# Swapping side chains on a minibinder for a reductase activating protein

The surface covered by the binder combined an exposed strand and loop near the target's amino terminus, a tyrosine-bearing helix, and an aromatic stretch toward the carboxyl terminus. The target was the anaerobic ribonucleoside-triphosphate reductase activating protein of a Pseudobdellovibrionaceae bacterium, possibly just one domain of it.

Target sequence: MRYSDIKIVLQEVPTEISLAFFITGCPLRCPGCHSVREWNGSIGSELSDKVLENFLQKYQIYISCVLFLGGEWYNETLVKHLKKIKELGFKTALYTGLNKKDVPIEILKNLDYLKYGSYQQQLGGLSSSMTNQNLINVHTNESLNKYFLQGGFDDSAERSANQ

Starting binder, 87 residues: GLEEKEKELEKVLKEAAKKAGFKDEEDYNLALKKAKNIFKMIINGEMNLEEFKEIIEEAKKEFNSKRTRIKISIYEAALEALKELGF

Here is the predicted structure of the unmutated complex.
Amino acid sequence: MRYSDIKIVLQEVPTEISLAFFITGCPLRCPGCHSVREWNGSIGSELSDKVLENFLQKYQIYISCVLFLGGEWYNETLVKHLKKIKELGFKTALYTGLNKKDVPIEILKNLDYLKYGSYQQQLGGLSSSMTNQNLINVHTNESLNKYFLQGGFDDSAERSANQ
Amino acid sequence: GLEEKEKELEKVLKEAAKKAGFKDEEDYNLALKKAKNIFKMIINGEMNLEEFKEIIEEAKKEFNSKRTRIKISIYEAALEALKELGF
């Protein structure tokens, strides 16, 4: 398992502050994908157990969640990392292009949050009301898509303010 | 100390939230908590202002709904407040 980038992300899991790993080697290669660079599994650095522990130790007082952007194609390695992250007291999240039914059970058992559904340019991502993608709390099956669309106030007033 | 600087940041963020038109208390509290954690990273040397700016710019590209833009405006206000504090 290799990663091309690491970022602190504030929106991808709306209820958490997350350390995100951009995993390389995605086999889906969706048209219009924003992560085309990451399709090449040869790029990036190895995400070993020690590398993972070092990043978590660095960020432990600042973050609450670890997000994998991809990596389910390394099933056994991803499960091992998710278990370690949970043991260290962090929440776990995965962004995948798979449908929910196609996510391996051992991965699901070790996730707190899952975004599933392939990117389809005509439907847009999580900020689109038309999206085929869904971000869920795995324990409750509650959709978190609402955090990306509307915040419980009048869109008419907001639209007028932004004209 | 650090708590005093956090209180100054919180005051600036509350004023920015009033201008941005936050009506959802959960959104405000989450954005404030995240901005405080970013502030701690910057004062501890684990992040610099240019890295924070990049986080904001990527969020604006990926999340362009009205709800997410309002939340991002808090991070933009935090960035400006940190610049004024000399970070």

All structures and binding effects here came from computation, not measurement. Each mutant was made by swapping binder residues in the running best, initially the starting design.

## p.Glu46Trp + p.Arg67Ala

Glu46 lay against target Tyr62 and formed a salt bridge with Lys58. Arg67 hydrogen-bonded to the target's Lys146 backbone and touched Tyr147 and Gln150. The mutant was predicted to underperform the running best.

Trp46 kept the packing without the salt bridge, while Ala67 reached only target Leu149 and Gln150. Losing either polar link could have been costly.

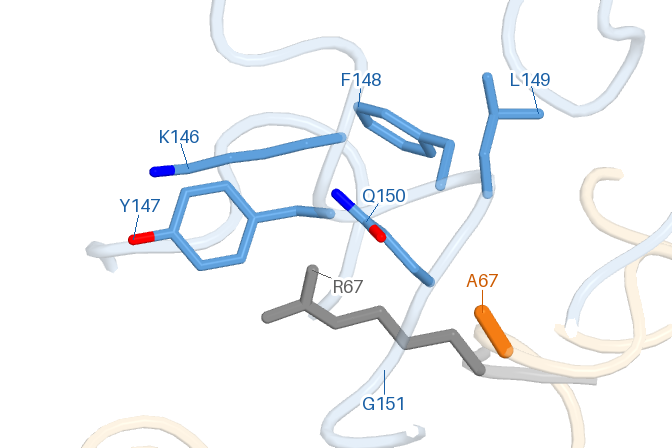
The p.Arg67Ala swap near target Lys146, Tyr147 and Gln150, with the old side chain gray, the new one orange and target residues blue. Dashes in these pictures mark polar contacts in a single prediction; the text counts only contacts that most of the models share.

## p.Ile55Glu + p.Ala59Ile

Ile55 rested on target Ile8 and Leu10, and Ala59 grazed Gln11. With these swaps, predicted binding improved, and the mutant became the running best.

Glu55 met target Val9 and Leu10 and hydrogen-bonded to the Leu10 backbone, while Ile59 covered Leu10 and Gln11. Together these gains apparently outweighed placing Glu55 near the target's similarly charged Glu12.

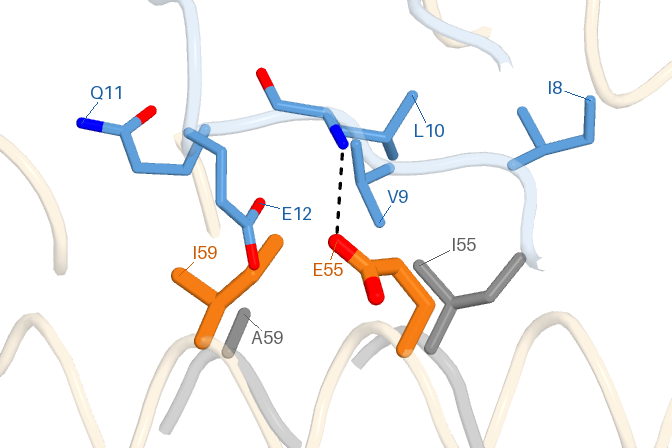
The p.Ile55Glu + p.Ala59Ile swaps beside target Val9, Leu10, Gln11 and Glu12.

## p.Asp27Glu + p.Leu30Phe + p.Phe63Gly

Asp27 brushed target Tyr147, Leu30 touched Thr15, and Phe63 lay against Gln11, Glu12 and Phe148. The computed consequence for complex formation was a large loss.

The mutant could not be placed reliably on the target. Removing the ring at 63 was a plausible cause, as was added bulk at 30.

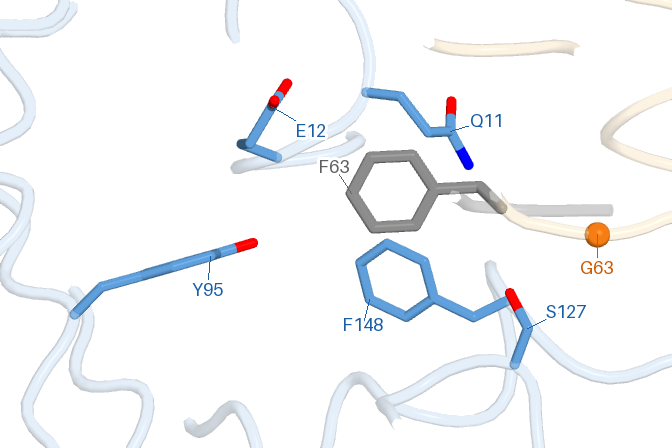
The p.Phe63Gly swap laid onto the earlier pose, near target Gln11, Glu12 and Phe148.

## p.Leu30Phe + p.Arg67Leu

Leu30 touched target Thr15, while Arg67 bonded to the Lys146 backbone and lay along Tyr147 and Phe153. This mutant's predicted standing was far below the running best.

Phe30 still met Thr15, and Leu67 kept only Tyr147. Leucine's side chain cannot donate a hydrogen bond, which may have mattered, although Phe30 had now featured in both large losses.

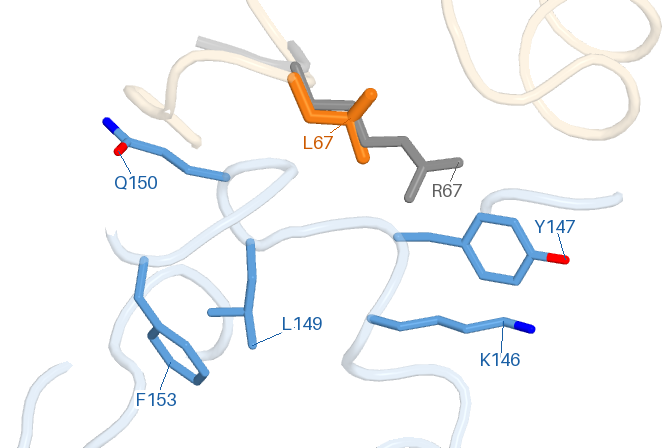
The p.Arg67Leu swap near target Lys146, Tyr147 and Phe153.

## p.Glu46Val + p.Glu62Asn + p.Phe63Tyr

Glu46 touched target Lys58 and Tyr62, the Glu62 backbone bonded to Ser127, and Phe63 met Gln11, Glu12 and Phe148. Introducing the swaps strengthened modelled binding, and all were carried forward.

Val46 added target Tyr59, Asn62 only skimmed Ser127, and Tyr63 retained Gln11 and Phe148. Nonpolar contact with the tyrosines possibly helped, but no swap was isolated.

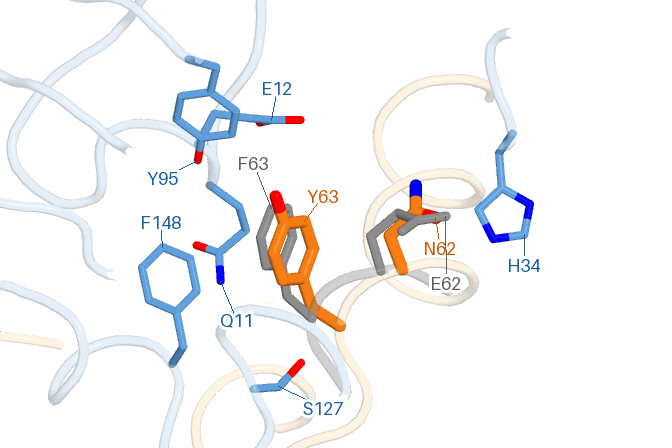
The p.Phe63Tyr + p.Glu62Asn swaps near target Gln11, Ser127 and Phe148.

## p.Lys34Arg + p.Glu55Ala

Lys34 hydrogen-bonded to the target backbone at Leu10, Pro14 and Glu16. Glu55 touched Val9 and bonded to the Leu10 backbone. The predicted effect on the complex was a large loss.

The binder shifted. Arg34 bonded instead to the target's Thr15 backbone and formed a salt bridge with Glu16, while Ala55 merely touched Leu10. Arginine's broad tip perhaps fitted poorly where lysine's compact amine had sat.

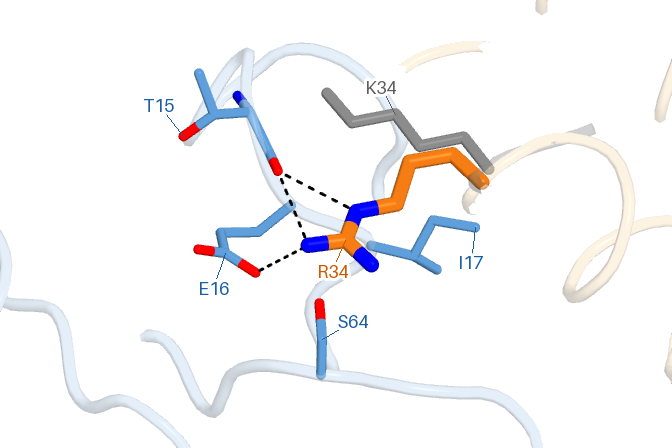
The p.Lys34Arg swap near target Thr15 and Glu16, with the old binder laid onto the new pose.

## p.Lys34Met + p.Lys71His

Lys34 held the target backbone at Leu10, Pro14 and Glu16, whereas Lys71 scarcely reached Gln11 and Tyr147. The mutant roughly matched the running best in the predictions and was not kept.

Met34 lay against target Leu10 and Ile17, and His71 hydrogen-bonded to Gln11. These contacts may have offset the backbone bonds lost by binder positions 34 and 55.

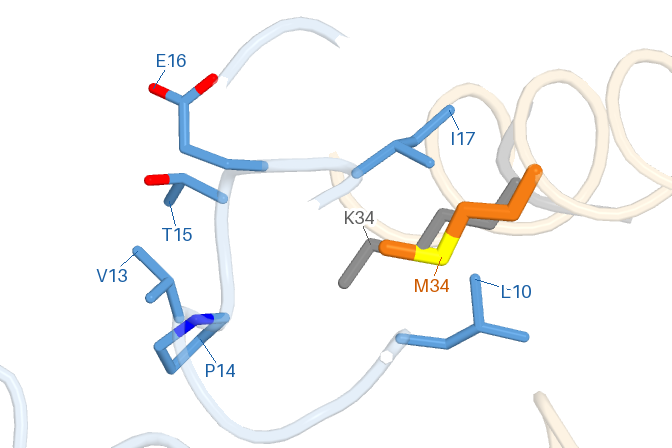
The p.Lys34Met swap among target Leu10, Pro14, Glu16 and Ile17.

## p.Lys33Trp

Lys33 had no lasting contact with the target. With tryptophan there, computed binding improved, giving a new running best.

Trp33 spread across target Glu16, Ile17 and Ser64. Its broad ring probably buried unused surface, more than repaying the lost bond between binder Asn37 and the target's Tyr62 backbone.

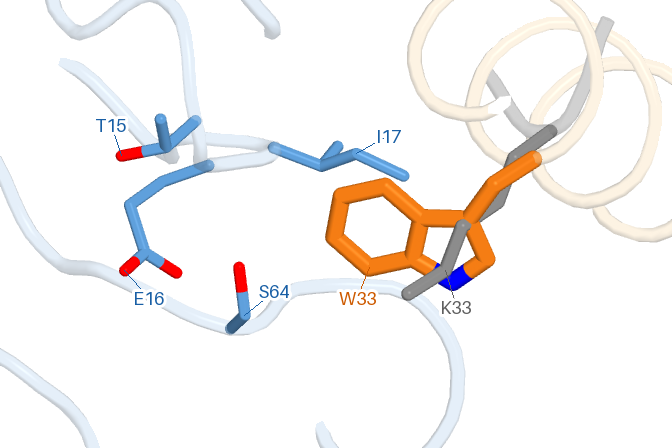
The p.Lys33Trp swap beside target Glu16, Ile17 and Ser64.

## p.Lys34Glu + p.Tyr75Ser

Lys34 bonded to the target loop's backbone and touched Leu10 and Ile17, while Tyr75 also rested on Leu10. Complex formation was predicted to suffer greatly.

The pose moved, Glu34 retained only target Ile17, and Ser75 lost contact. A carboxylate cannot donate hydrogen bonds to backbone carbonyls, and uncovering Leu10 may have compounded the loss.

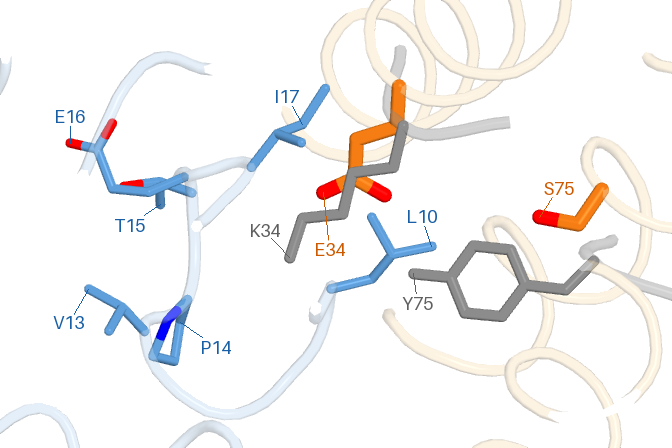
The Lys34 site in p.Lys34Glu + p.Tyr75Ser, with target Leu10, Pro14, Glu16 and Ile17.

## p.Lys23Arg + p.Asn62Lys

Lys23 made no steady contact, and Asn62 touched target Ala161. Predicted to be about level with the running best, the mutant was set aside.

Arg23 grazed target Gly152 and Asp154, and Lys62 grazed Glu12 and Ser127. Binder Tyr63 gained a hydrogen bond to target Glu12, and binder Lys66 a salt bridge to Glu158, without evident benefit.

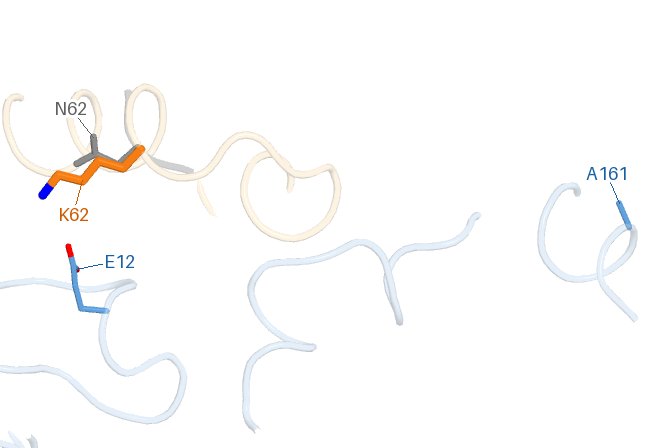
The p.Asn62Lys swap near target Glu12 and Ala161.

## p.Lys66Asp

Lys66 only brushed target Gln150. Reversing its charge left modelled binding essentially unchanged, and lysine stayed.

Asp66 skimmed Gln150 and Gly151, suggesting a position too peripheral for charge to matter.

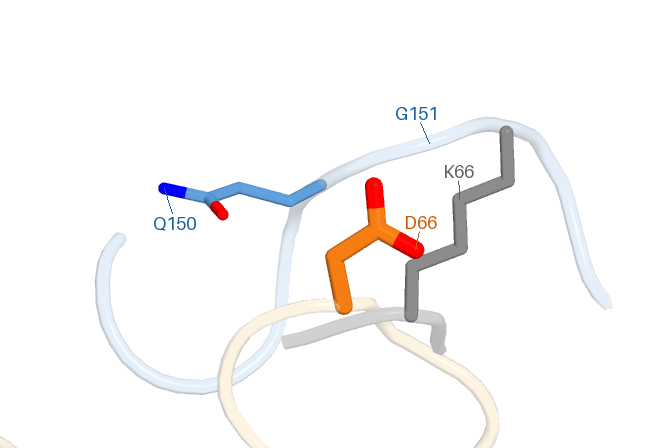
The p.Lys66Asp swap near target Gln150 and Gly151.

## p.Lys23Arg + p.Leu30Ile + p.Arg67Phe

Lys23 was free, Leu30 touched target Thr15, and Arg67 engaged Tyr147, Gln150 and the Lys146 backbone. The computed result for the complex was a loss.

Arg23 stayed free and Ile30 kept Thr15, but Phe67 held only Tyr147. The missing backbone bond seemed the likeliest explanation.

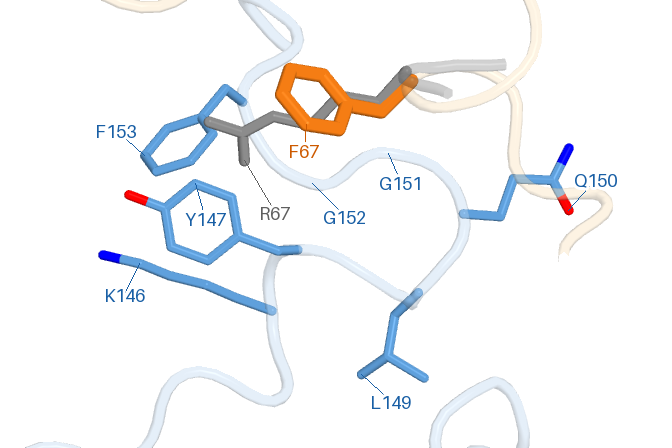
The p.Arg67Phe swap near target Lys146, Tyr147 and Gln150.

## p.Leu30Glu

Leu30 rested on target Thr15. The mutant was predicted to perform much like the running best, which remained in place.

Glu30 lightly touched target Leu10, Pro14 and Thr15, and binder Glu26 let go of Tyr147. Apparently neither leucine's packing nor the Glu26 contact was essential.

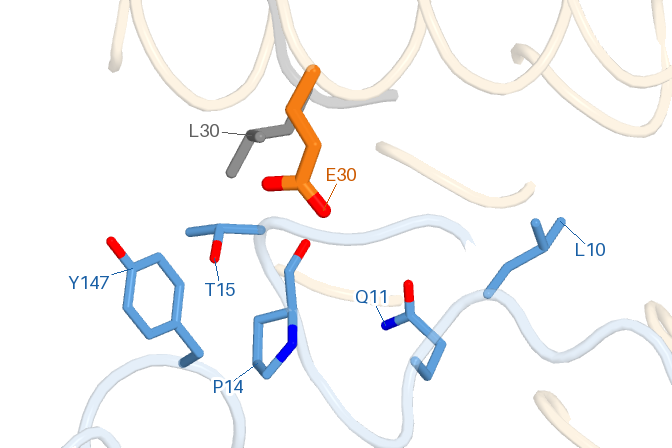
The p.Leu30Glu swap near target Leu10, Pro14 and Thr15.

## p.Asn64His

Asn64 touched target Glu158 and bonded to it through its own backbone. With histidine introduced, expected binding hardly changed, and the swap was dropped.

His64 made no stable contact, and binder Ser65 lost its bond to the target's Phe148 backbone. These loop contacts probably contributed little.

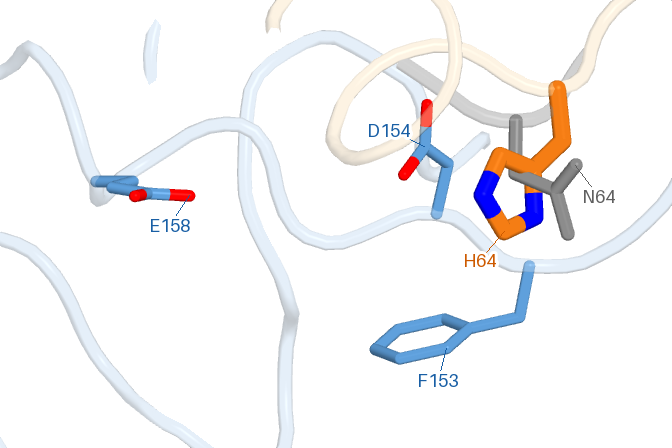
The p.Asn64His swap near target Phe153, Asp154 and Glu158.

## p.Asn37Leu

Asn37 lay against target Ile17. The swap made no clear difference to predicted complex formation and was not retained.

Leu37 reached target Ile17 and Tyr62. Binder Ile38 gained contact with Ile17 as Lys34 lost it, so packing may mostly have been redistributed.

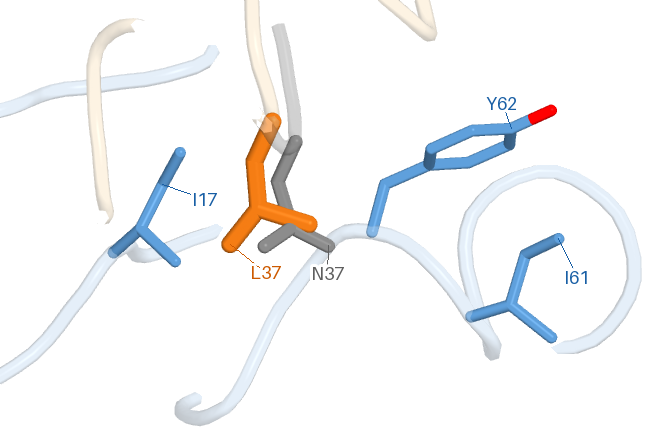
The p.Asn37Leu swap between target Ile17 and Tyr62.

## p.Met41Tyr

Met41 nestled among target Ile8, Tyr59 and Tyr62. The mutant fell far short of the running best in predicted binding.

Tyr41 exchanged target Tyr59 for Ile17 and bonded to the Tyr62 backbone, while binder Trp33, Lys34 and Asn44 each lost an interaction. The rigid ring probably disturbed a site that flexible methionine had fitted well.

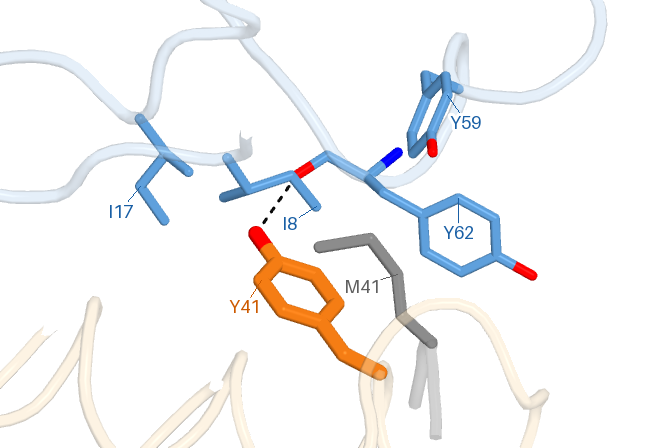
The p.Met41Tyr swap among target Ile8, Ile17, Tyr59 and Tyr62.

## p.Thr68Ile

Thr68 hydrogen-bonded to target Gln11. Isoleucine left computed binding about where it was, so threonine remained.

Ile68 pressed against target Gln11 and Phe148, apparently trading the bond for packing of similar value.

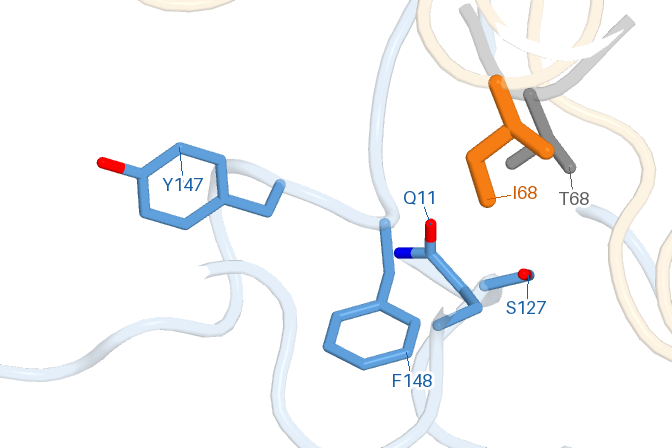
The p.Thr68Ile swap near target Gln11 and Phe148.

## p.Phe39Ile + p.Asn62Lys + p.Arg67Phe

Phe39 had no regular target partner, Asn62 touched Ala161, and Arg67 engaged Tyr147, Gln150 and the Lys146 backbone. The predicted consequence was weaker complex formation.

Ile39 remained uninvolved, Lys62 grazed target Ser127, and Phe67 met only Gly151. Lys62 had appeared in a neutral mutant, so suspicion fell again on losing Arg67, though it was never swapped alone.

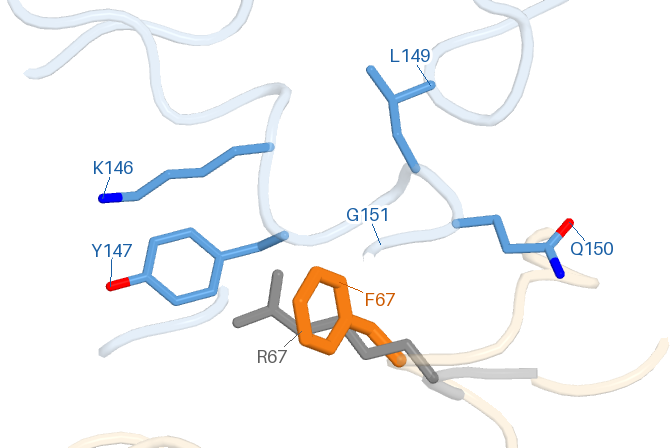
The p.Arg67Phe swap near target Lys146, Tyr147 and Gly151.

## The final design and what the target wanted

The overall best carried p.Lys33Trp + p.Glu46Val + p.Ile55Glu + p.Ala59Ile + p.Glu62Asn + p.Phe63Tyr. It was predicted to bind far better than the start, with a confidently modelled interface.

Final binder: GLEEKEKELEKVLKEAAKKAGFKDEEDYNLALWKAKNIFKMIINGVMNLEEFKEEIEEIKKNYNSKRTRIKISIYEAALEALKELGF

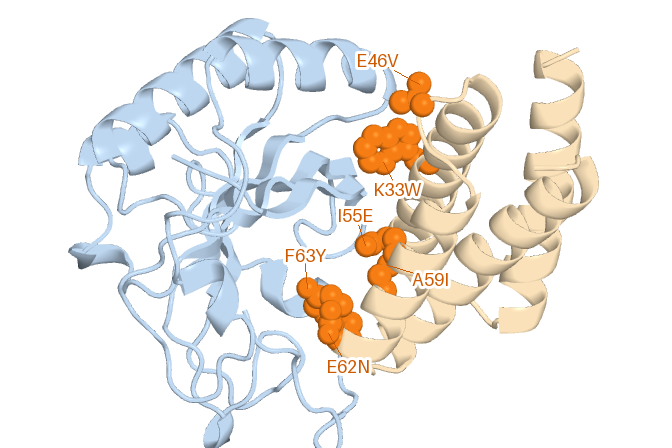
The final complex, with the target pale blue, the binder pale orange and side chains differing from the start as orange spheres.

The predictions favored nonpolar cover for the target's exposed strand and helix. The clearest evidence, from single swaps, supported tryptophan at binder position 33 over target Ile17, and flexible methionine rather than tyrosine at 41, among target Ile8, Tyr59 and Tyr62. Grouped swaps supported valine at 46, glutamate at 55 with isoleucine at 59, and an aromatic ring at 63 against target Gln11 and Phe148.

They also favored long side chains reaching the target's backbone: arginine at binder position 67, and lysine at 34, where methionine was tolerated alongside His71. Positions 30, 37, 64, 66 and 68 each accepted the single swap tried. The choices to avoid were tyrosine at 41 and, less certainly because they came with other swaps, phenylalanine at 30, arginine or glutamate at 34, alanine at 55, glycine at 63, serine at 75 and nonpolar residues at 67.